Designing a minibinder against a bacterial PqqD family protein

The site on this bacterial PqqD family protein poses a problem of mixed chemistry. Hydrophobic side chains on its strands and helices lie beside charged residues and loops, so a binder must cover greasy surface while leaving polar groups with partners or with access to water.

The target sequence is: MKANDNFILRNIGDIYFILPADRTTFLSAEQMLTINETGAYLWNCLQKDRTLEDLASDLQKYYQIDCETAYEDTKNFLATLQKLHAITA

The starting design, a 94-residue minibinder, is: GEEEEEEDEALSEETIKQALAFVVYFLIYVEDDDYDKEDLNKIIEQLYKLARIGFLKELIDIKEDDDIEEIKKILKKVLKKFSKKYFNDIEIFQ

Here is the predicted structure of the unmutated complex.
């Protein structure tokens, strides 16, 4: 899985957004995802091809959280990105 | 016939979300410093259109001679005021 090049990560203050990269069209609210700093970290990890297990491991190491929490939150994040077409298989 | 009541103050949740999305897009577009002045003007016109339907009264305070930093400040206040209510954040570990 890898981040789709048609989407970019940006922040305004402490609010992070994954949104379409096409700046010649106006953003639909349904094409935008609001995330926290942890989600931004996972998105940056997805700039390389990663598995769910890779990402959960990255998250565990960075935030020192338990394996089950890292796995479930990563799984839910990826499911949301898939709905937006923000990741490629 | 003359019946376009499109100016009814029907501030649906979808309309508000779209207005806030334009605010986000504007702030990001300007923050990148990678914008065409013509594209910026198109975004400003959309923000004024949304302000005329009465949703974002704070946008009415934007003056054409305001510098970009003042416009950013106003829009950040709008975003912070409404983002939690109208954007479904993904909370990861928090």

Every structure and effect on binding here is a computed estimate, and none has been measured. Mutations are always in the binder, and each mutant is made from and compared with the working design, the best so far.

The V24M, D34Y, Q46L mutant is predicted to bind more weakly than the starting design. Binder Met24 touches target Leu19 in place of Ile12, and position 46 makes no steady contact. Binder Tyr34 loses the aspartate's salt bridge and backbone hydrogen bond to target Arg23, a plausible cost, though not separable from the other changes.

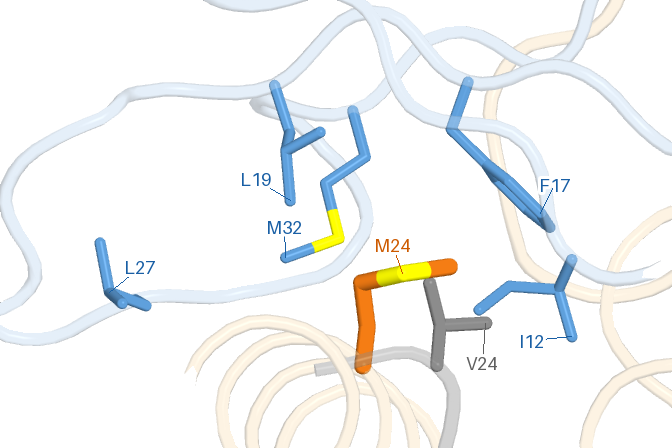
V24M among target Ile12, Phe17, Leu19 and Met32, with the old side chain gray, the new one orange and target residues blue. Throughout, dashed lines are the polar contacts of just the one model drawn; the discussion ignores those that don't recur across predictions.

Together, F22V, F87E and Q94T probably leave predicted binding about as tight. Binder position 22 lets go of target Phe26, position 87 of Phe17 and Met32, and position 94 had little contact to lose. The pose shifts, and binder Ala21 and Tyr25 take over packing on target Phe26, which may compensate.

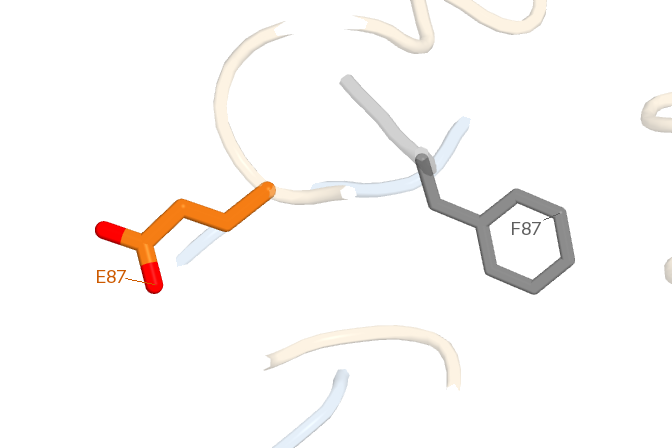
F87E, with the old binder overlaid on the new pose and no target residue near enough to draw.

With L79M, the modelled interface binds much as before. Methionine, on the binder's fourth helix, keeps the leucine's contact with target Ile12 and also reaches Phe17. One flexible hydrophobic side chain seems to substitute for another, and the starting design stays.

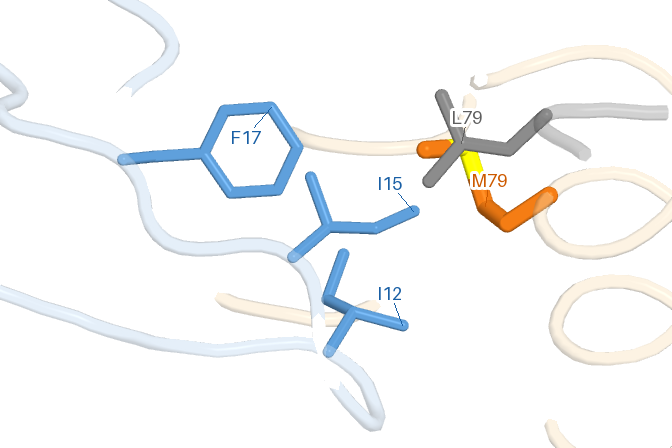
L79M beside target Ile12, Ile15 and Phe17.

The Q18F, F87L, I92T mutant is expected to bind about as strongly as the working design. Binder Phe18 trades a hydrogen bond to target Ala29 for packing on Phe26, and binder Leu87 holds target Met32 but not Phe17. Binder Thr92 still packs on target Thr38 and Phe77 and adds hydrogen bonds to Asn36 and Gly39. Gains and losses may cancel.

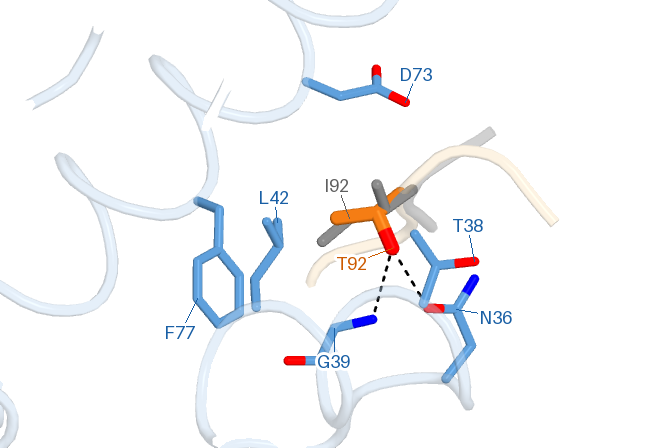
I92T with target Asn36, Thr38, Gly39 and Phe77.

The I28F mutant looks like a better binder in the prediction. On the binder's second helix, isoleucine packed against target Arg10, Ile12 and Leu19; phenylalanine keeps these and adds Phe17. The broad ring probably covers this hydrophobic strand surface more fully, and binder Tyr29 also gains a hydrogen bond to the backbone of target Pro20. This mutant becomes the working design.

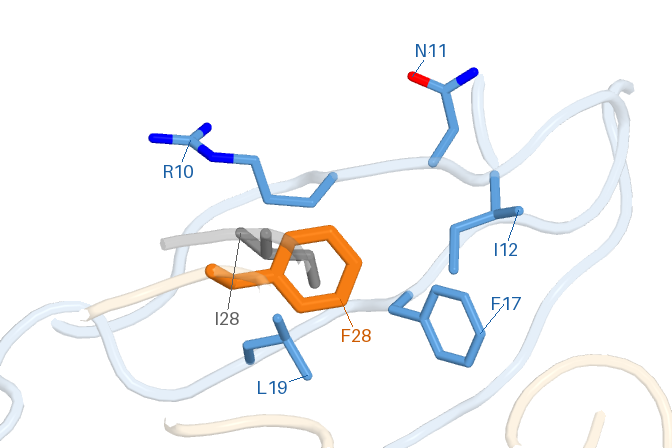
I28F against target Arg10, Ile12, Phe17 and Leu19.

For predicted binding, the combination of Y25L, L79M and D89T is strongly detrimental. Binder Leu25 packs on target Leu27 where the tyrosine only grazed Arg23, and binder Met79 keeps the leucine's partners. Binder Thr89 loses the hydrogen bond to target Thr34, while binder Tyr29 comes away from target Leu19 and Pro20. Since L79M alone was neutral earlier, suspicion falls on the other two mutations.

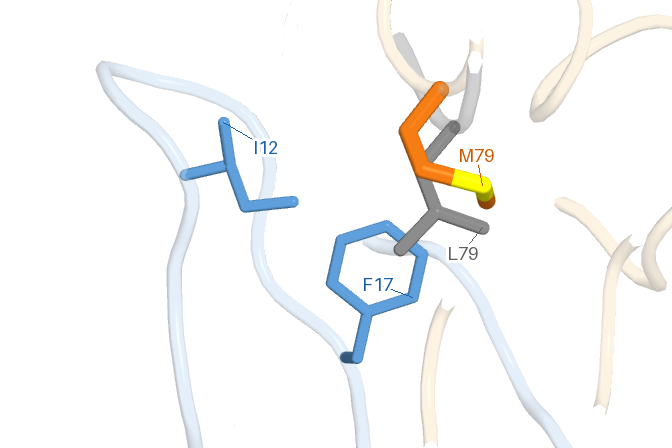
L79M next to target Ile12 and Phe17.

Against the working design, L79F is predicted to bind more weakly. The ring keeps target Ile12 and Phe17 and adds Ile15, but binder Lys17, Ala21 and Tyr29 lose contacts with the target's loop region. With leucine and methionine both tolerated, a rigid ring may be too bulky to let the neighboring helix sit as before.

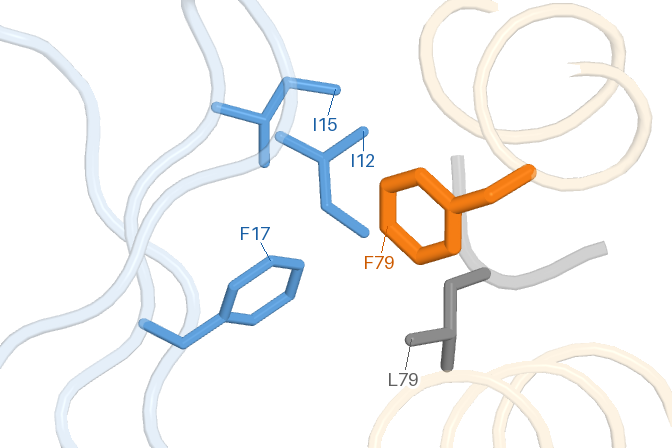
L79F with target Ile12, Ile15 and Phe17.

V24S, K84R and F87D together leave expected binding far weaker, with no reliable pose to inspect. Binder Val24 and Phe87 had covered a patch including target Phe17, Leu19 and Met32, while binder Lys84 only brushed target Thr34. Making both hydrophobic residues polar is the likely problem, although an earlier mutant tolerated an acid at position 87.

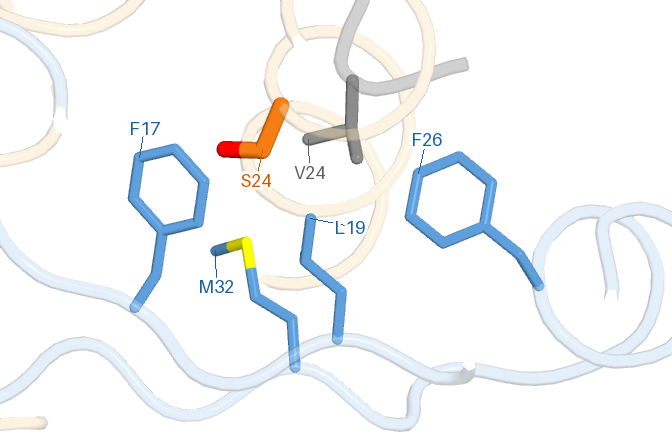
V24S and target Phe17, Leu19, Phe26 and Met32.

With K17R, the interface is predicted to bind no differently. Arginine still packs on target Ala29 but lacks the lysine's salt bridge to target Glu30, suggesting that this charge pair contributes little.

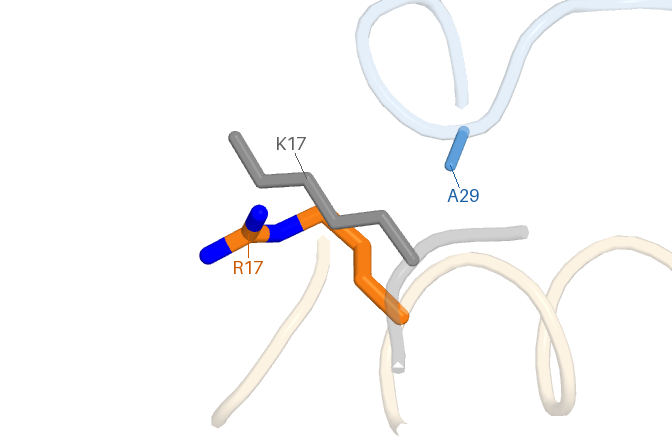
K17R near target Ala29, with the old binder overlaid on the new pose.

The K80R mutant is computed to bind about as strongly as the working design. Arginine keeps the packing on target Ile12 and Ile15, adding a salt bridge to Asp14 and a hydrogen bond to the Ile12 backbone. Water may compete too well for these groups to allow a net gain.

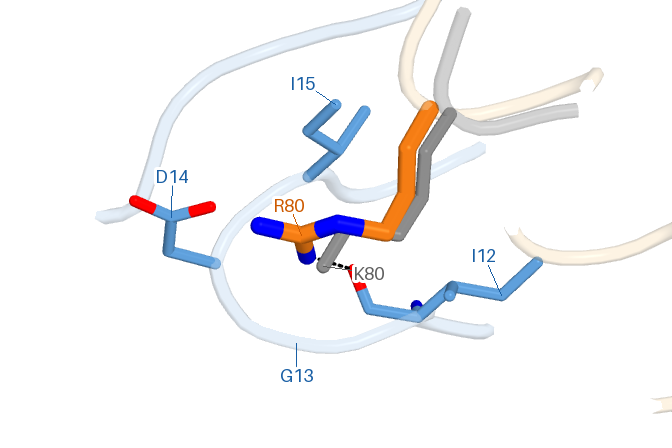
K80R alongside target Ile12, Asp14 and Ile15.

The L27F, Q46F, D67P mutant looks like a stronger binder in the model. Binder Phe27 packs on target Ile12, which the leucine hardly reached, extending the aromatic cover beside binder Phe28. Positions 46 and 67 have no steady target contact before or after, but could affect the binder's fold, so no one mutation can take the credit. All three are carried into the working design.

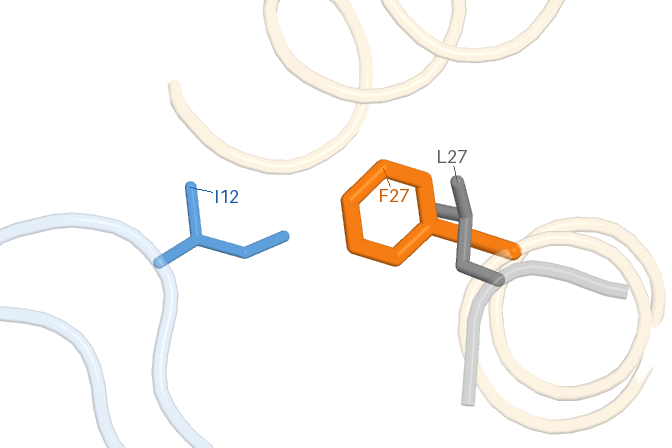
L27F beside target Ile12.

As far as predicted binding goes, Y29L, E31N and K84G together are severely detrimental, and the pose becomes uncertain. Binder Tyr29 had hydrogen-bonded to the backbone of target Pro20 and packed on Arg23, and leucine has no hydroxyl to offer. Binder Glu31 had no steady partner, but glycine at 84 removes the side chain that touched target Ile15 and may loosen the binder's helix.

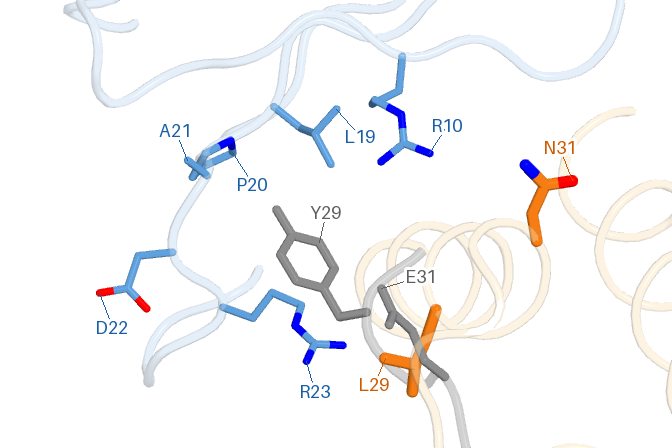
Y29L and E31N with target Arg10, Leu19, Pro20 and Arg23.

The K42R mutant and the working design are predicted to bind about equally. Neither side chain, on the binder's third helix, makes steady contact with the target, and the charge is unchanged.

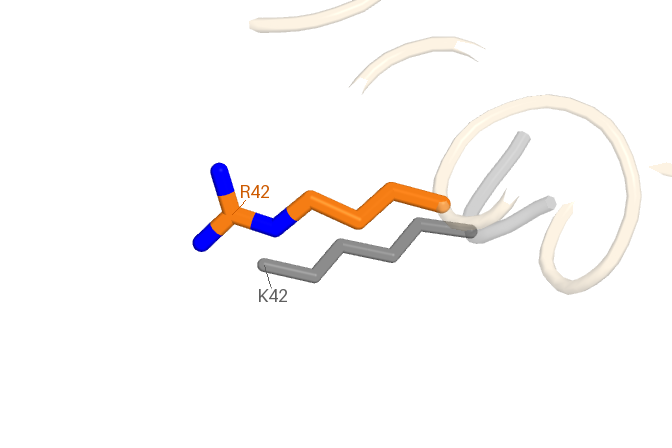
K42R, with no target residue close enough to show.

V24A, S83A and K84E probably leave modelled binding much less tight. Binder Ala24 keeps target Met32 but loses Phe17 and Leu19, binder Ala83 only skims target Phe17, and binder Glu84 leaves target Ile15. Binder Asn88 also loses hydrogen bonds to target Glu30 and Met32. Thinner packing across the hydrophobic patch is a reasonable explanation.

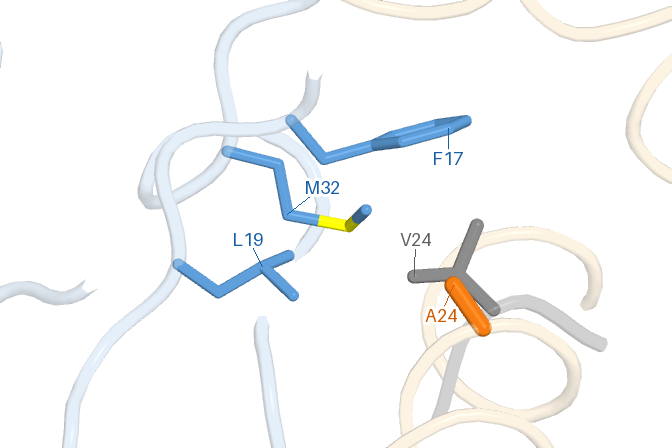
V24A facing target Phe17, Leu19 and Met32.

With Y25A, N88S and I92F, the interface is predicted to bind far worse, and no dependable pose emerges. In the working design, binder Tyr25 lies against target Pro20, Thr25, Phe26, Leu27 and Met32, and binder Asn88 hydrogen-bonds to the backbone of target Glu30, Met32 and Thr34. Binder Ile92 fits among target Thr38, Gly39, Leu59 and Phe77. Shrinking the first two or crowding the third could each be responsible.

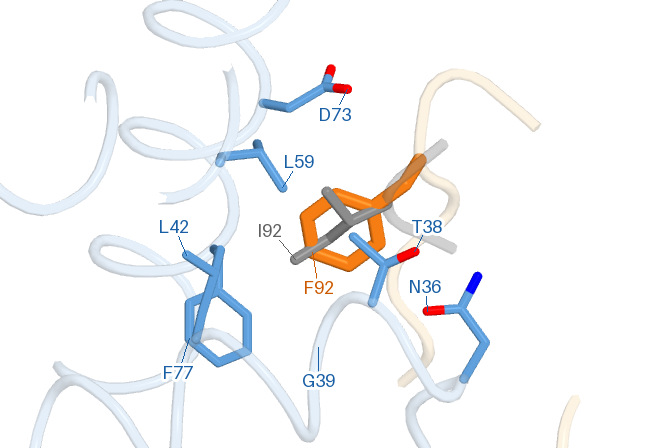
I92F among target Thr38, Gly39, Leu59 and Phe77.

The Y25M, S83L, F87Y mutant is expected to bind much less strongly, and its pose shifts. Binder Met25 retains only target Phe26 and Met32, and binder Tyr87 leaves target Phe17 and Met32 for Thr34. Binder Leu83 adds target Ile12 to its Phe17 contact, but its bulk may help displace the binder, whose Asn88 loses hydrogen bonds.

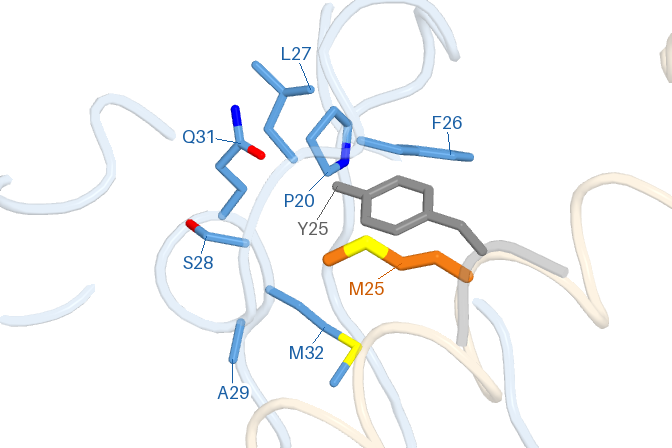
Y25M with target Pro20, Phe26, Leu27 and Met32.

In the prediction, D89H looks neither better nor worse. Histidine, on the binder's strand, keeps a hydrogen bond to target Thr34, adds one to its backbone and packs on Thr34 and Ile35. Preserving the bond, which the earlier threonine lost, may matter more than adding contacts.

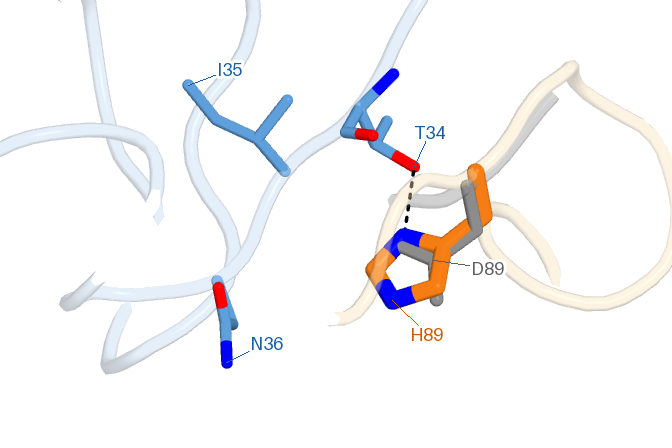
D89H along target Thr34, Ile35 and Asn36.

Y25N, K84Q and E91R are together detrimental to predicted binding. Binder Asn25 keeps the hydrogen bond to target Leu27 but loses Pro20, Thr25 and Met32, suggesting that the bond cannot replace the ring. Binder Gln84 also leaves target Ile15, and binder Arg91 loses the hydrogen bond to target Asn36, so the cost may be shared.

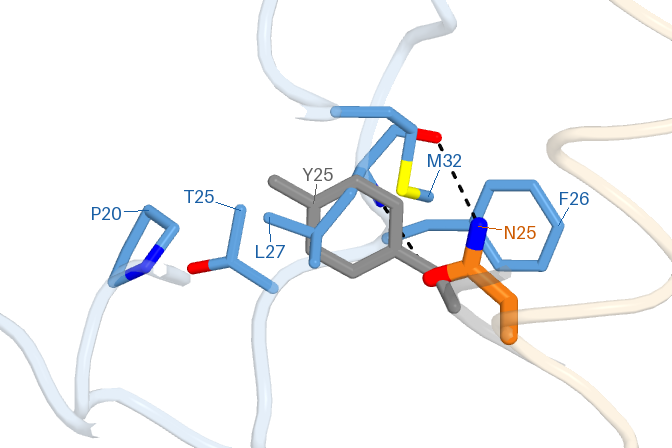
Y25N with target Pro20, Thr25, Phe26, Leu27 and Met32.

The E14D, Y25Q, Q94K mutant is predicted to bind more weakly than the working design. Binder Asp14 remains near the like charge of target Glu30, and binder Lys94 gives up packing on target Tyr63 and Ile65. Binder Gln25 keeps the hydrogen bond to target Leu27 but misses Pro20 and Thr25, again hinting that the tyrosine's reach matters.

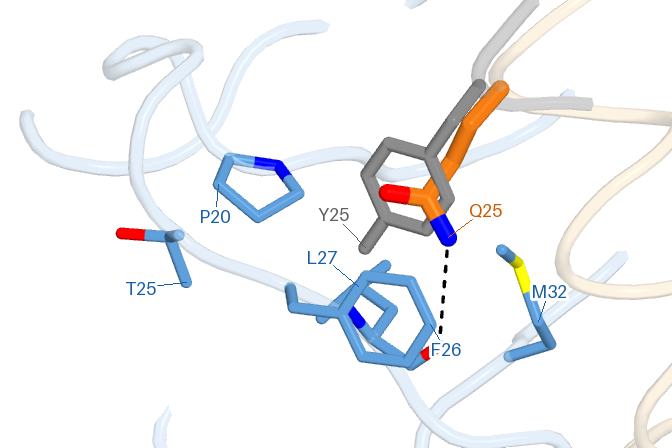
Y25Q against target Pro20, Thr25, Phe26, Leu27 and Met32.

The best design overall carries L27F, I28F, Q46F and D67P. Its modelled interface is confident, and it is predicted to bind far better than the start.

Its sequence is: GEEEEEEDEALSEETIKQALAFVVYFFFYVEDDDYDKEDLNKIIEFLYKLARIGFLKELIDIKEDDPIEEIKKILKKVLKKFSKKYFNDIEIFQ

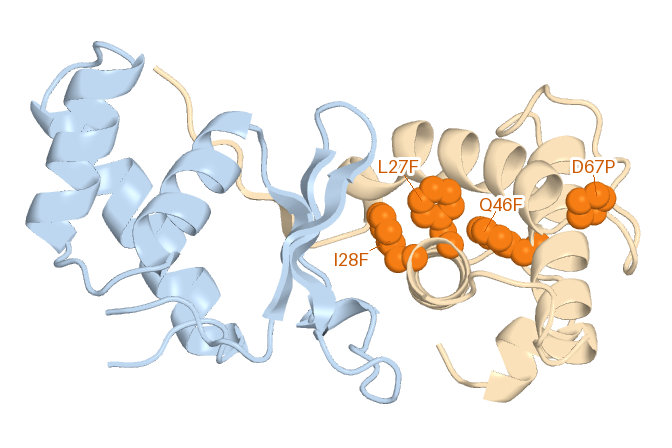
The final complex, with the target pale blue, the binder pale orange and side chains that differ from the start as orange spheres.

The predictions favor hydrophobic cover over target Ile12, Phe17, Leu19 and Met32. Phenylalanine at binder position 28 has the clearest support, and phenylalanine at 27 belongs to a favorable combination. They also favor keeping binder Val24, and binder Tyr25 and Tyr29 against the target's loop. Every mutant changing these three fared worse, though always alongside other mutations. Binder position 79 suits leucine or methionine.

The binder's strand should keep its backbone pairing with target Met32 through Asn36. The predictions favor retaining binder Asn88, a hydrogen-bonding aspartate or histidine at 89, Ile90 against target Phe77, and a compact isoleucine or threonine at 92. They argue against a ring at binder position 79 and, less conclusively, against one at 92, small side chains at 24 or 25, and stripping hydrophobic cover from 24 and 87 together. Swapping lysine for arginine, even where it adds a salt bridge, brings no predicted gain.